The target is a phage virion morphogenesis protein from Pseudomonadota.

Target sequence: MIDIQLHDRQVRAALQRLQQRLSDMTPVMSAIATALEAQVEKRFETATDPAGRPWKPLAPSTLSAWLDRGRGNRKKDGSLSKKGRERLASRKPLYDNGDLLGSLTSAANRTEARVGFGVPYAAFHEFGTSRMPRRGMLMGDPQARTLGEAARQAVLDTLREAIERAARGG

Starting minibinder sequence: MSEERKKKSKKAFDDMAELFEKNPDIGYMPKYLDPEDRKKFDAFQDVFLDPEHQKENMELFEEFLKEEAKK

Predicted complex (target, then binder):
Amino acid sequence: MIDIQLHDRQVRAALQRLQQRLSDMTPVMSAIATALEAQVEKRFETATDPAGRPWKPLAPSTLSAWLDRGRGNRKKDGSLSKKGRERLASRKPLYDNGDLLGSLTSAANRTEARVGFGVPYAAFHEFGTSRMPRRGMLMGDPQARTLGEAARQAVLDTLREAIERAARGG
Amino acid sequence: MSEERKKKSKKAFDDMAELFEKNPDIGYMPKYLDPEDRKKFDAFQDVFLDPEHQKENMELFEEFLKEEAKK
């Protein structure tokens, strides 16, 4: 599991205000964890890292192997059928049989919200190495271990809603 | 932690890094690994299935990844 430090004065201030009004922050932390999970799912939907940069596309050999698992995607001469072209255009390889995406998990308690992948090899995609490209999923800046802007905004929106609910007596 | 266990874990990390260098897409479709590469993939997973040493192995792996980023 990879931990992300939140370096944001607005988020810290909102959390401090809520902590002064609430005896148990677990529901707020759970809402944050859910929002972070949704942001990670958007990375796979858009094939972009948390900073908005496109992932390196899957290699043609990878896509070919994916297509060959299904039936009817190729004609007898080996060229793509209409079904094969439509399946390739759908870009479902990022979702299909994905141990990586399927291992996405989150947790929350009174003091923290966490999101991560249950498979340790996810770290190779998240950080990259000198020998492979990064396809980030969690961090906007992997060196600083900070959220991307969209995820940061989702956290702030969650906290803003919680502050408004507490102000209404809730 | 014994030196032999630590060396075995580091070998598994190195092998996995080489596997990703050869095919950066394997995290999305691990089912297409040939048997030799599958063995290395499984050996990496097995490092983290040892509950007695899971935390230590995770720390070693994080250090490994930091060193890999410097190369």
């Amino acid at each position: 599991m990879i931990d992300i430090q939140l370096h944001d004065r607005q988020v810290r201030a909102a959390l401090q205000r809520l902590q002064q009004r609430l005896s148990d922050m677990t529901p707020v932390m759970s809402a944050i964890a859910t929002a972070l999970e949704a942001q990670v799912e958007k990375r796979f939907e858009t094939a972009t890292d948390p900073a908005g940069r496109p992932w390196k596309p899957l290699a043609p050999s990878t896509l070919s192997a994916w297509l060959d698992r299904g039936r009817g995607n190729r004609k007898k001469d080996g060229s793509l059928s209409k079904k094969g072209r439509e399946r390739l255009a759908s870009r479902k390889p990022l979702y299909d049989n994905g141990d990586l995406l399927g291992s996405l998990t989150s947790a929350a308690n009174r003091t923290e919200a966490r999101v991560g992948f249950g498979v340790p090899y996810a770290a190779f995609h998240e950080f990259g190495t000198s020998r492979m490209p990064r396809r980030g999923m969690l961090m906007g800046d992997p060196q600083a271990r900070t959220l991307g802007e969209a995820a940061r905004q989702a956290v702030l929106d969650t906290l803003r809603e919680a502050i408004e609910r507490a102000a209404r007596g809730g | 932690m014994s030196e032999e266990r630590k060396k075995k874990s580091k070998k598994a990390f190195d092998d996995m890094a080489e596997l990703f260098e050869k095919n950066p897409d394997i995290g999305y479709m691990p089912k297409y690994l040939d048997p030799e590469d599958r063995k290395k993939f499984d050996a990496f997973q097995d490092v983290f299935l040892d509950p007695e040493h899971q935390k230590e192995n995770m720390e070693l792996f994080e250090e490994f990844l930091k060193e890999e980023a410097k190369k």

All structures and changes in binding described here come from computation, and none has been measured.

## Variant 1: E21→Y, Y28→M, P30→Y

The predicted affinity conferred by E21→Y, Y28→M and P30→Y trails that of the parent, here the starting design, which is kept. On the binder's first helix, Y21 still touches target R131 but cannot form the glutamate's salt bridge. In the following loop, Y28 lies against target W55, L58, L94, L100, H125 and R135, whereas M28 meets only the stretch from P93 to D96. Y30 finds no lasting partner. Losing either the charge pair or the aromatic packing could be costly, but the combination does not separate them.

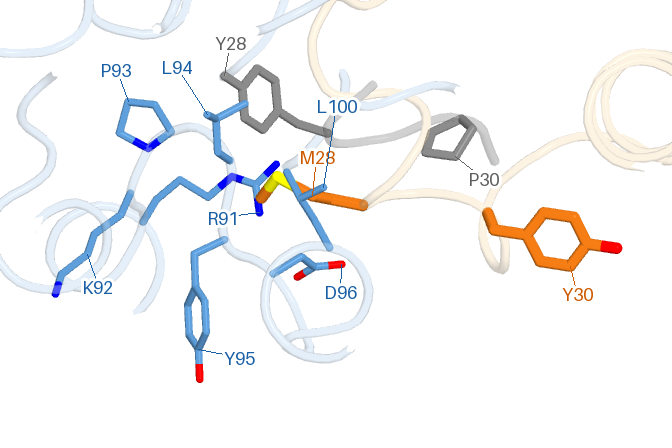
Y28→M and P30→Y near target residues R91 to D96 and L100, with old side chains in gray, new ones in orange and the target's residues in blue. The close-ups each come from a single predicted structure, whose polar contacts are dashed; the text counts only contacts that most of the models share.

## Variant 2: F20→V

When introduced into this binder, F20→V is predicted to impair binding severely. In the parent, F20 reaches from the first helix to target Y121, F124, H125 and M132, a largely aromatic patch. The variant cannot be placed reliably on the target, so its contacts are unknown. Valine is probably too short to fill the ring's space, and its β-branching also suits a helix poorly. F20 stays.

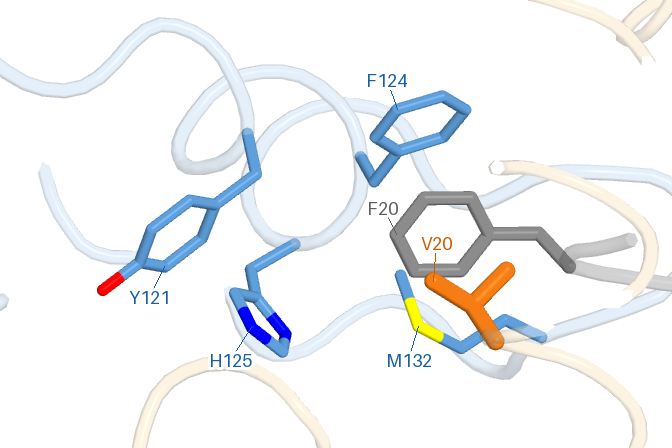
F20→V with target Y121, F124, H125 and M132.

## Variant 3: F20→H, Q45→M, E68→D

Taken together, F20→H, Q45→M and E68→D greatly weaken predicted affinity, and the parent stands. No dependable bound structure emerges. Histidine keeps a ring at binder position 20, but a smaller, more polar one. Methionine replaces the second-helix glutamine that rests on target Y121. Aspartate shortens the third-helix glutamate that touches target T129 and forms a salt bridge with R131. Any of these could contribute.

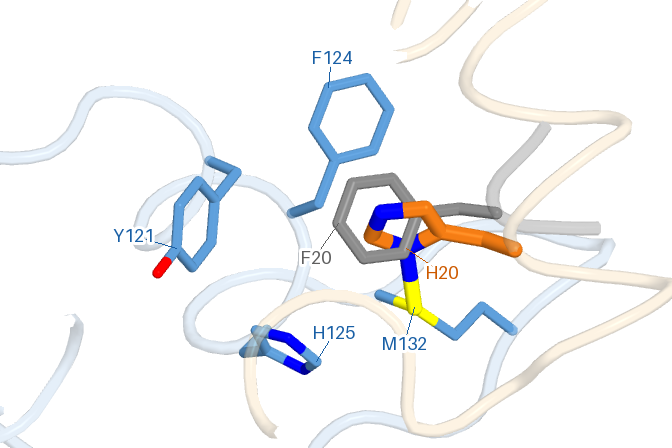
F20→H with target Y121, F124, H125 and M132.

## Variant 4: Y28→E

According to the prediction, the Y28→E variant binds the target better than the parent. The binder's loop gives up the tyrosine's broad packing, keeping contact with target L94 and L100, and E28 hydrogen-bonds to the target backbone from D96 through L100. A carboxylate is well suited to a loop that offers a run of backbone NH groups, which probably explains why it succeeds even beside the acidic D96 and D99. Binder G27 also gains a backbone hydrogen bond to target H125. This variant becomes the parent.

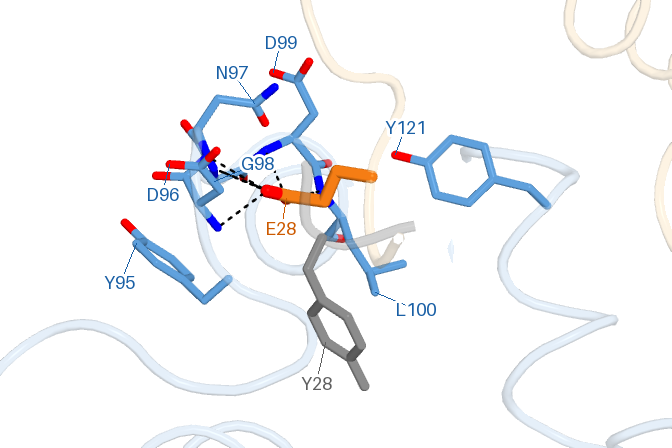
Y28→E with target residues Y95 to L100 and Y121.

## Variant 5: L49→F

If L49→F is introduced, the computed verdict for binding is essentially no change. L49, on the binder's second helix, touches target P120, while the larger phenylalanine makes no persistent contact. Binder F64 and L65 pick up contact with target F124, and binder E68 loses a hydrogen bond to target S130. Position 49 appears peripheral, and the mutation is not kept.

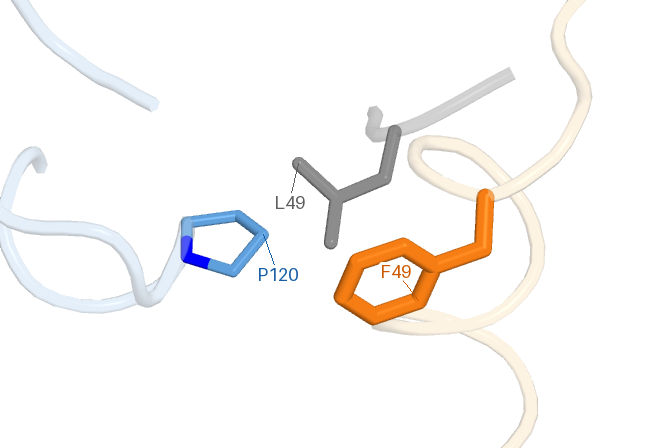
L49→F with target P120.

## Variant 6: D14→Q

The modelled affinity conferred by D14→Q roughly equals that of the parent. The first-helix aspartate forms a salt bridge with target R131, and the neutral glutamine lets it go. That pair may be worth little because binder E21 also pairs with the arginine, or small gains elsewhere, such as binder F20 meeting target Y121, may offset it. The parent is unchanged.

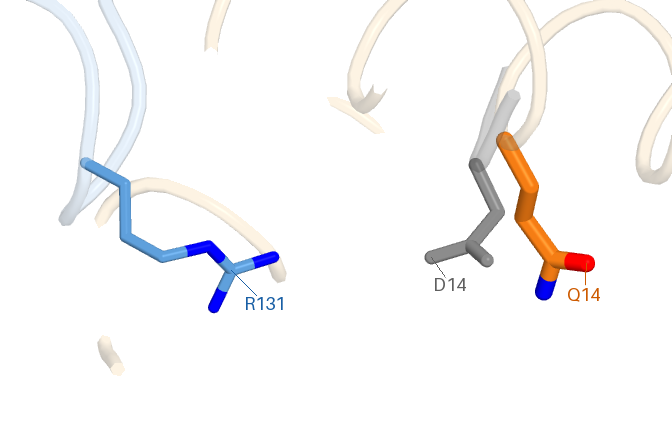
D14→Q with target R131.

## Variant 7: D25→F

Placed in the binder's loop, D25→F impairs predicted binding. D25 lies against target L58 and T62, hydrogen-bonds to T62 and the A59 backbone, and forms a salt bridge with R135. F25 instead rests on target W66 and R69, with a backbone hydrogen bond to R91. The salt bridge between binder E21 and target R131 also disappears. The new packing apparently does not repay the lost polar interactions, so D25 stays.

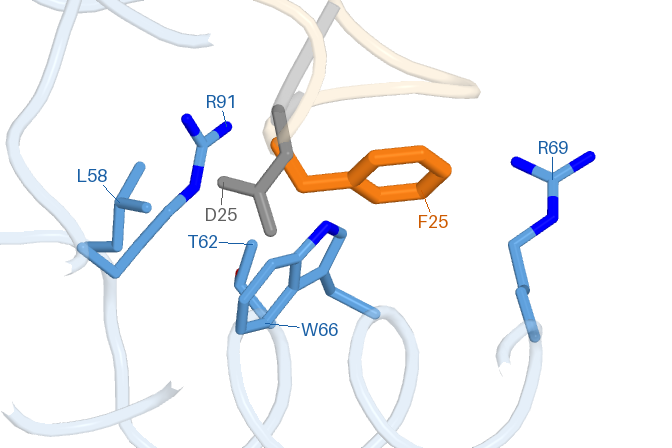
D25→F with target L58, T62, W66, R69 and R91, the old binder laid onto the new pose.

## Variant 8: R5→E

The mutation R5→E improves predicted affinity for the target and is carried forward. Neither residue at this position, early in the binder's first helix, makes lasting contact with the target. Binder F64 and L65 gain packing on target F124, but they also do so in variant 5 without benefit, so the contacts offer no clear explanation. A more negative binder may suit a site lined with arginines, or glutamate may stabilize the start of the helix.

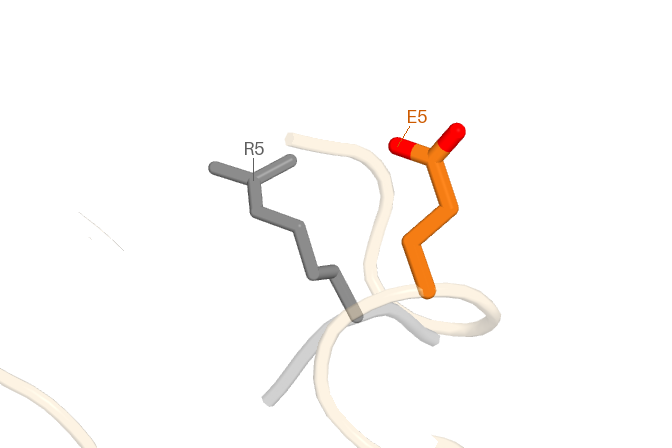
R5→E, with no target residue near enough to be drawn.

## Variant 9: F48→S

According to the prediction, the F48→S variant binds much as the parent does. Both phenylalanine and serine at this second-helix position touch target P120, and binder L49 regains contact with the same proline. The large ring therefore seems dispensable, perhaps because its neighbor can help cover P120. With nothing gained, the parent keeps F48.

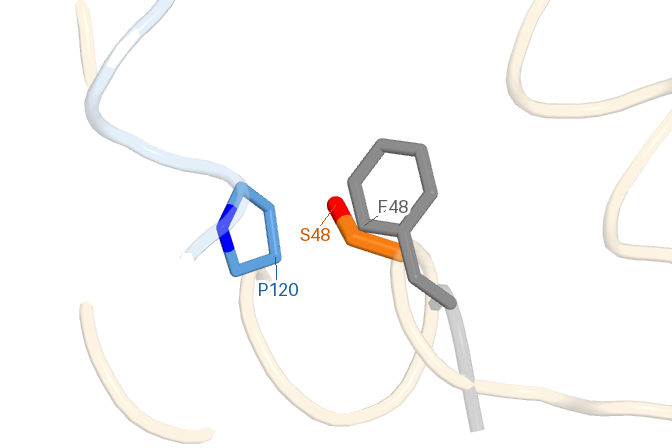
F48→S with target P120.

## Variant 10: M16→F, E28→Y, K71→E

If M16→F, E28→Y and K71→E are introduced, the computed verdict is severe impairment, and all are dropped. The bound arrangement is too uncertain for new contacts to be read. In the parent, binder M16 leans on target F124, the terminal K71 only grazes target S130, and E28 holds the backbone from D96 to L100. Variant 4 makes the loss of E28 the leading suspect, though the other mutations may contribute.

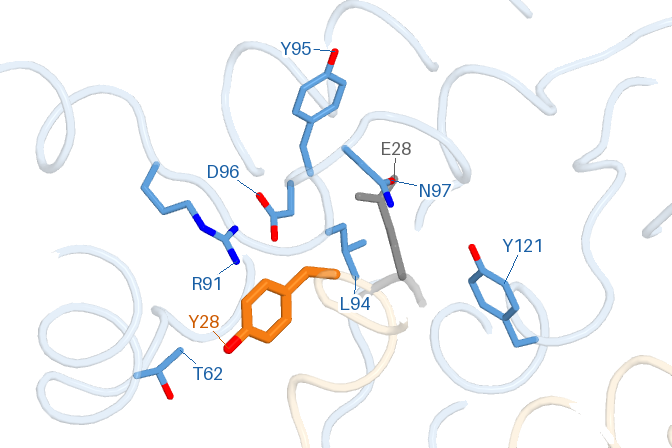
E28→Y with target T62, R91, L94 to N97 and Y121, the variant laid onto the earlier design's pose.

## Variant 11: A17→M, E18→I, I26→A

The predicted affinity conferred by A17→M, E18→I and I26→A exceeds that of the parent. Binder A17 and E18, on the first helix, make only glancing contact with the target. Now M17 lies against target T129 and R131, and I18 also meets R131, whose long aliphatic stem can support nonpolar packing. In the loop, A26 gives up a marginal contact with target H125. Binder M16 and F20 regain target Y121, while D14 loses its salt bridge to target R131. Better packing plausibly drives the gain, but no single mutation can be credited. All three enter the new parent.

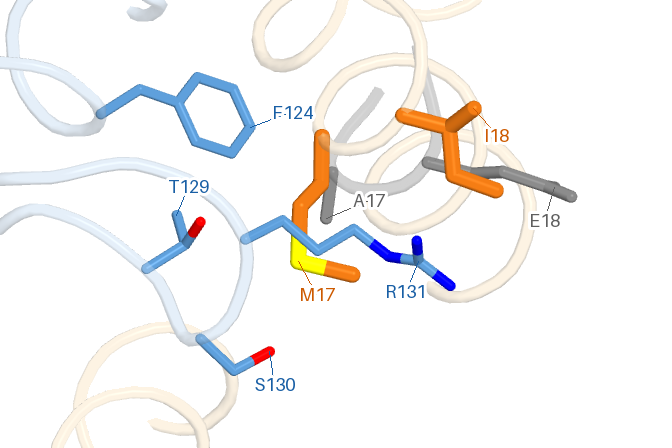
A17→M and E18→I with target F124, T129, S130 and R131.

## Variant 12: E28→Y

When introduced alone, E28→Y sharply impairs predicted binding. The tyrosine packs widely, against target F44, W55, L94, N97, L100, H125 and R135, but the hydrogen bonds to the backbone of D96, N97, G98 and L100 vanish. The binder shifts, and its M17 and I18 leave target R131. Broad packing seems a poor substitute for the carboxylate's specific bonds, in agreement with variant 4. E28 stays.

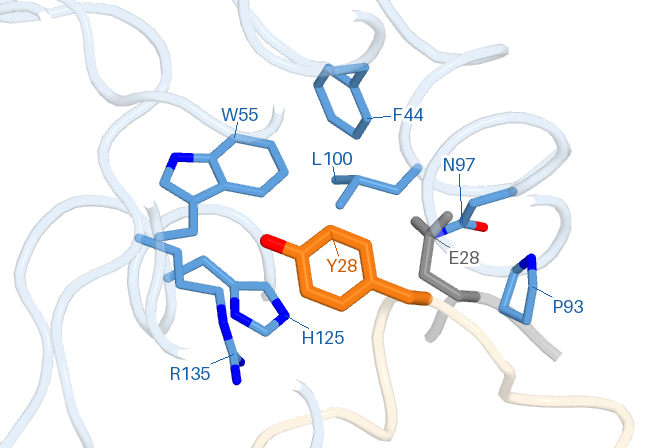
E28→Y with target F44, W55, P93, N97, L100, H125 and R135, the old binder laid onto the new pose.

## Variant 13: E28→F, F48→M, L65→E

In combination, E28→F, F48→M and L65→E drastically weaken predicted affinity and are discarded. The model settles on no trustworthy complex. A phenylalanine side chain at binder position 28 cannot accept the target's backbone hydrogen bonds, and E65 puts a charge where the third-helix leucine covers target A123 and F124. Either could be damaging. F48→M, beside target P120, is a less likely cause because serine is tolerated there.

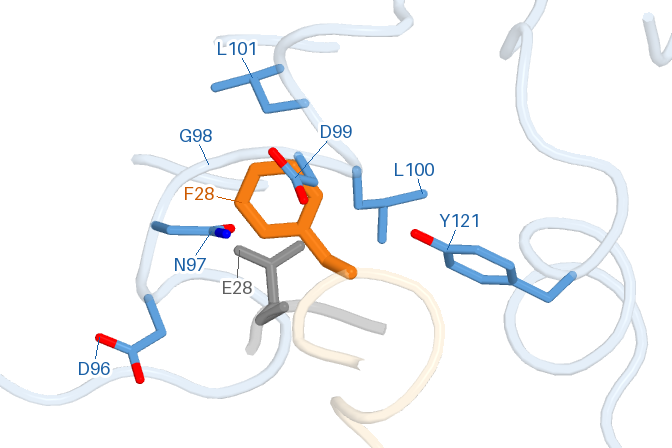
E28→F with target residues D96 to L101 and Y121, the variant laid onto the earlier design's pose.

## Variant 14: M29→Y

According to the prediction, the M29→Y variant binds far worse than the parent. Both side chains at this loop position rest on target D96 and N97, and the only notable loss is between binder Q45 and target Y121. That hardly accounts for so large a drop. A rigid ring may fit less easily than methionine next to binder E28, but this is conjecture. M29 is retained.

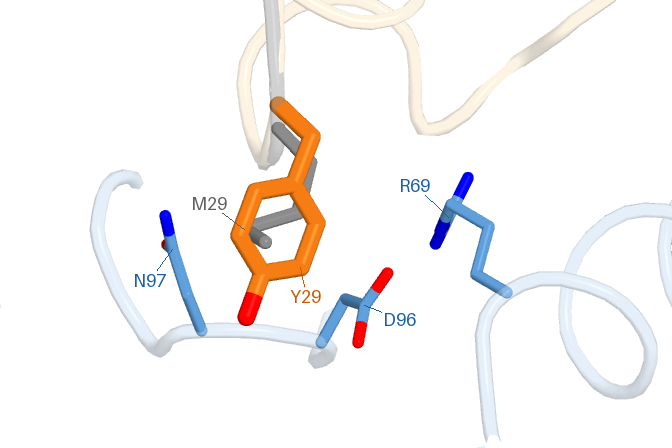
M29→Y with target R69, D96 and N97.

## Variant 15: F61→W

If F61→W is introduced, the modelled verdict is a large impairment. F61, on the binder's third helix, lies against target A123 and F124. Tryptophan keeps F124 and adds packing and a backbone hydrogen bond at target P120, but leaves A123. Binder P24 also loses target R135. The larger ring may seat the helix less well despite its new bond, although the contacts do not settle the cause. The parent keeps F61.

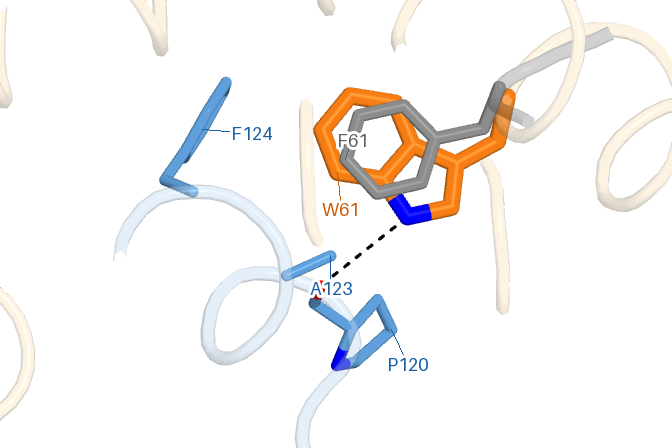
F61→W with target P120, A123 and F124.

## Variant 16: F20→Y, L65→I, E68→F

The computed affinity conferred by F20→Y, L65→I and E68→F falls far below that of the parent. Binder Y20 keeps the phenylalanine's partners but brings a hydroxyl into that patch. I65 trades target F124 for F127, and F68 packs against target F124 and T129 while giving up the hydrogen bonds to S130. The binder moves, again pulling M17 and I18 off target R131. The blame cannot be assigned to one mutation, and none is kept.

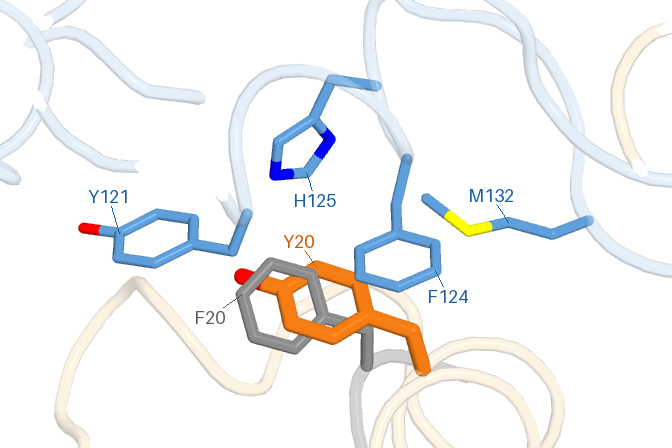
F20→Y with target Y121, F124, H125 and M132.

## Final design and target preferences

The best design is variant 11, carrying R5→E, A17→M, E18→I, I26→A and Y28→E. It is predicted to bind far better than the starting design, with a confidently modelled interface.

Final sequence: MSEEEKKKSKKAFDDMMILFEKNPDAGEMPKYLDPEDRKKFDAFQDVFLDPEHQKENMELFEEFLKEEAKK

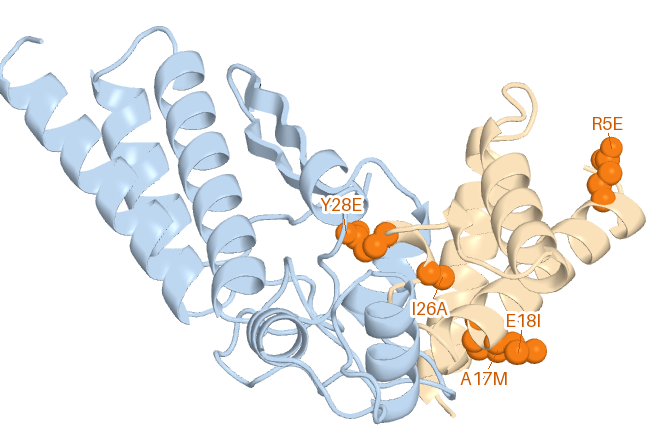
The final complex, with the target in pale blue, the binder in pale orange and side chains that differ from the start as orange spheres.

The predictions favor a binder that combines a polar anchor with closely fitted nonpolar packing. The anchor is glutamate at binder position 28, hydrogen-bonded to the target backbone between D96 and L100. Its loop does better with aspartate at 25, which ends up paired with target R91, and methionine at 29 than with the aromatic replacements tried.

The packing centers on target Y121 and F124. Phenylalanine is favored at binder positions 20 and 61, supported in the model by M16, F41, F44, Q45 and L65. Around target T129 to R131, the best design offers nonpolar M17 and I18, a salt bridge from E21 and hydrogen bonds from E68, though their individual contributions are unresolved. Binder positions 14, 48 and 49 tolerate the changes tried, and glutamate is preferred to arginine at position 5, away from the interface.

The predictions argue against shrinking F20, enlarging F61 or putting aromatic rings at binder positions 25, 28 and 29, even where the larger side chain touches more of the target.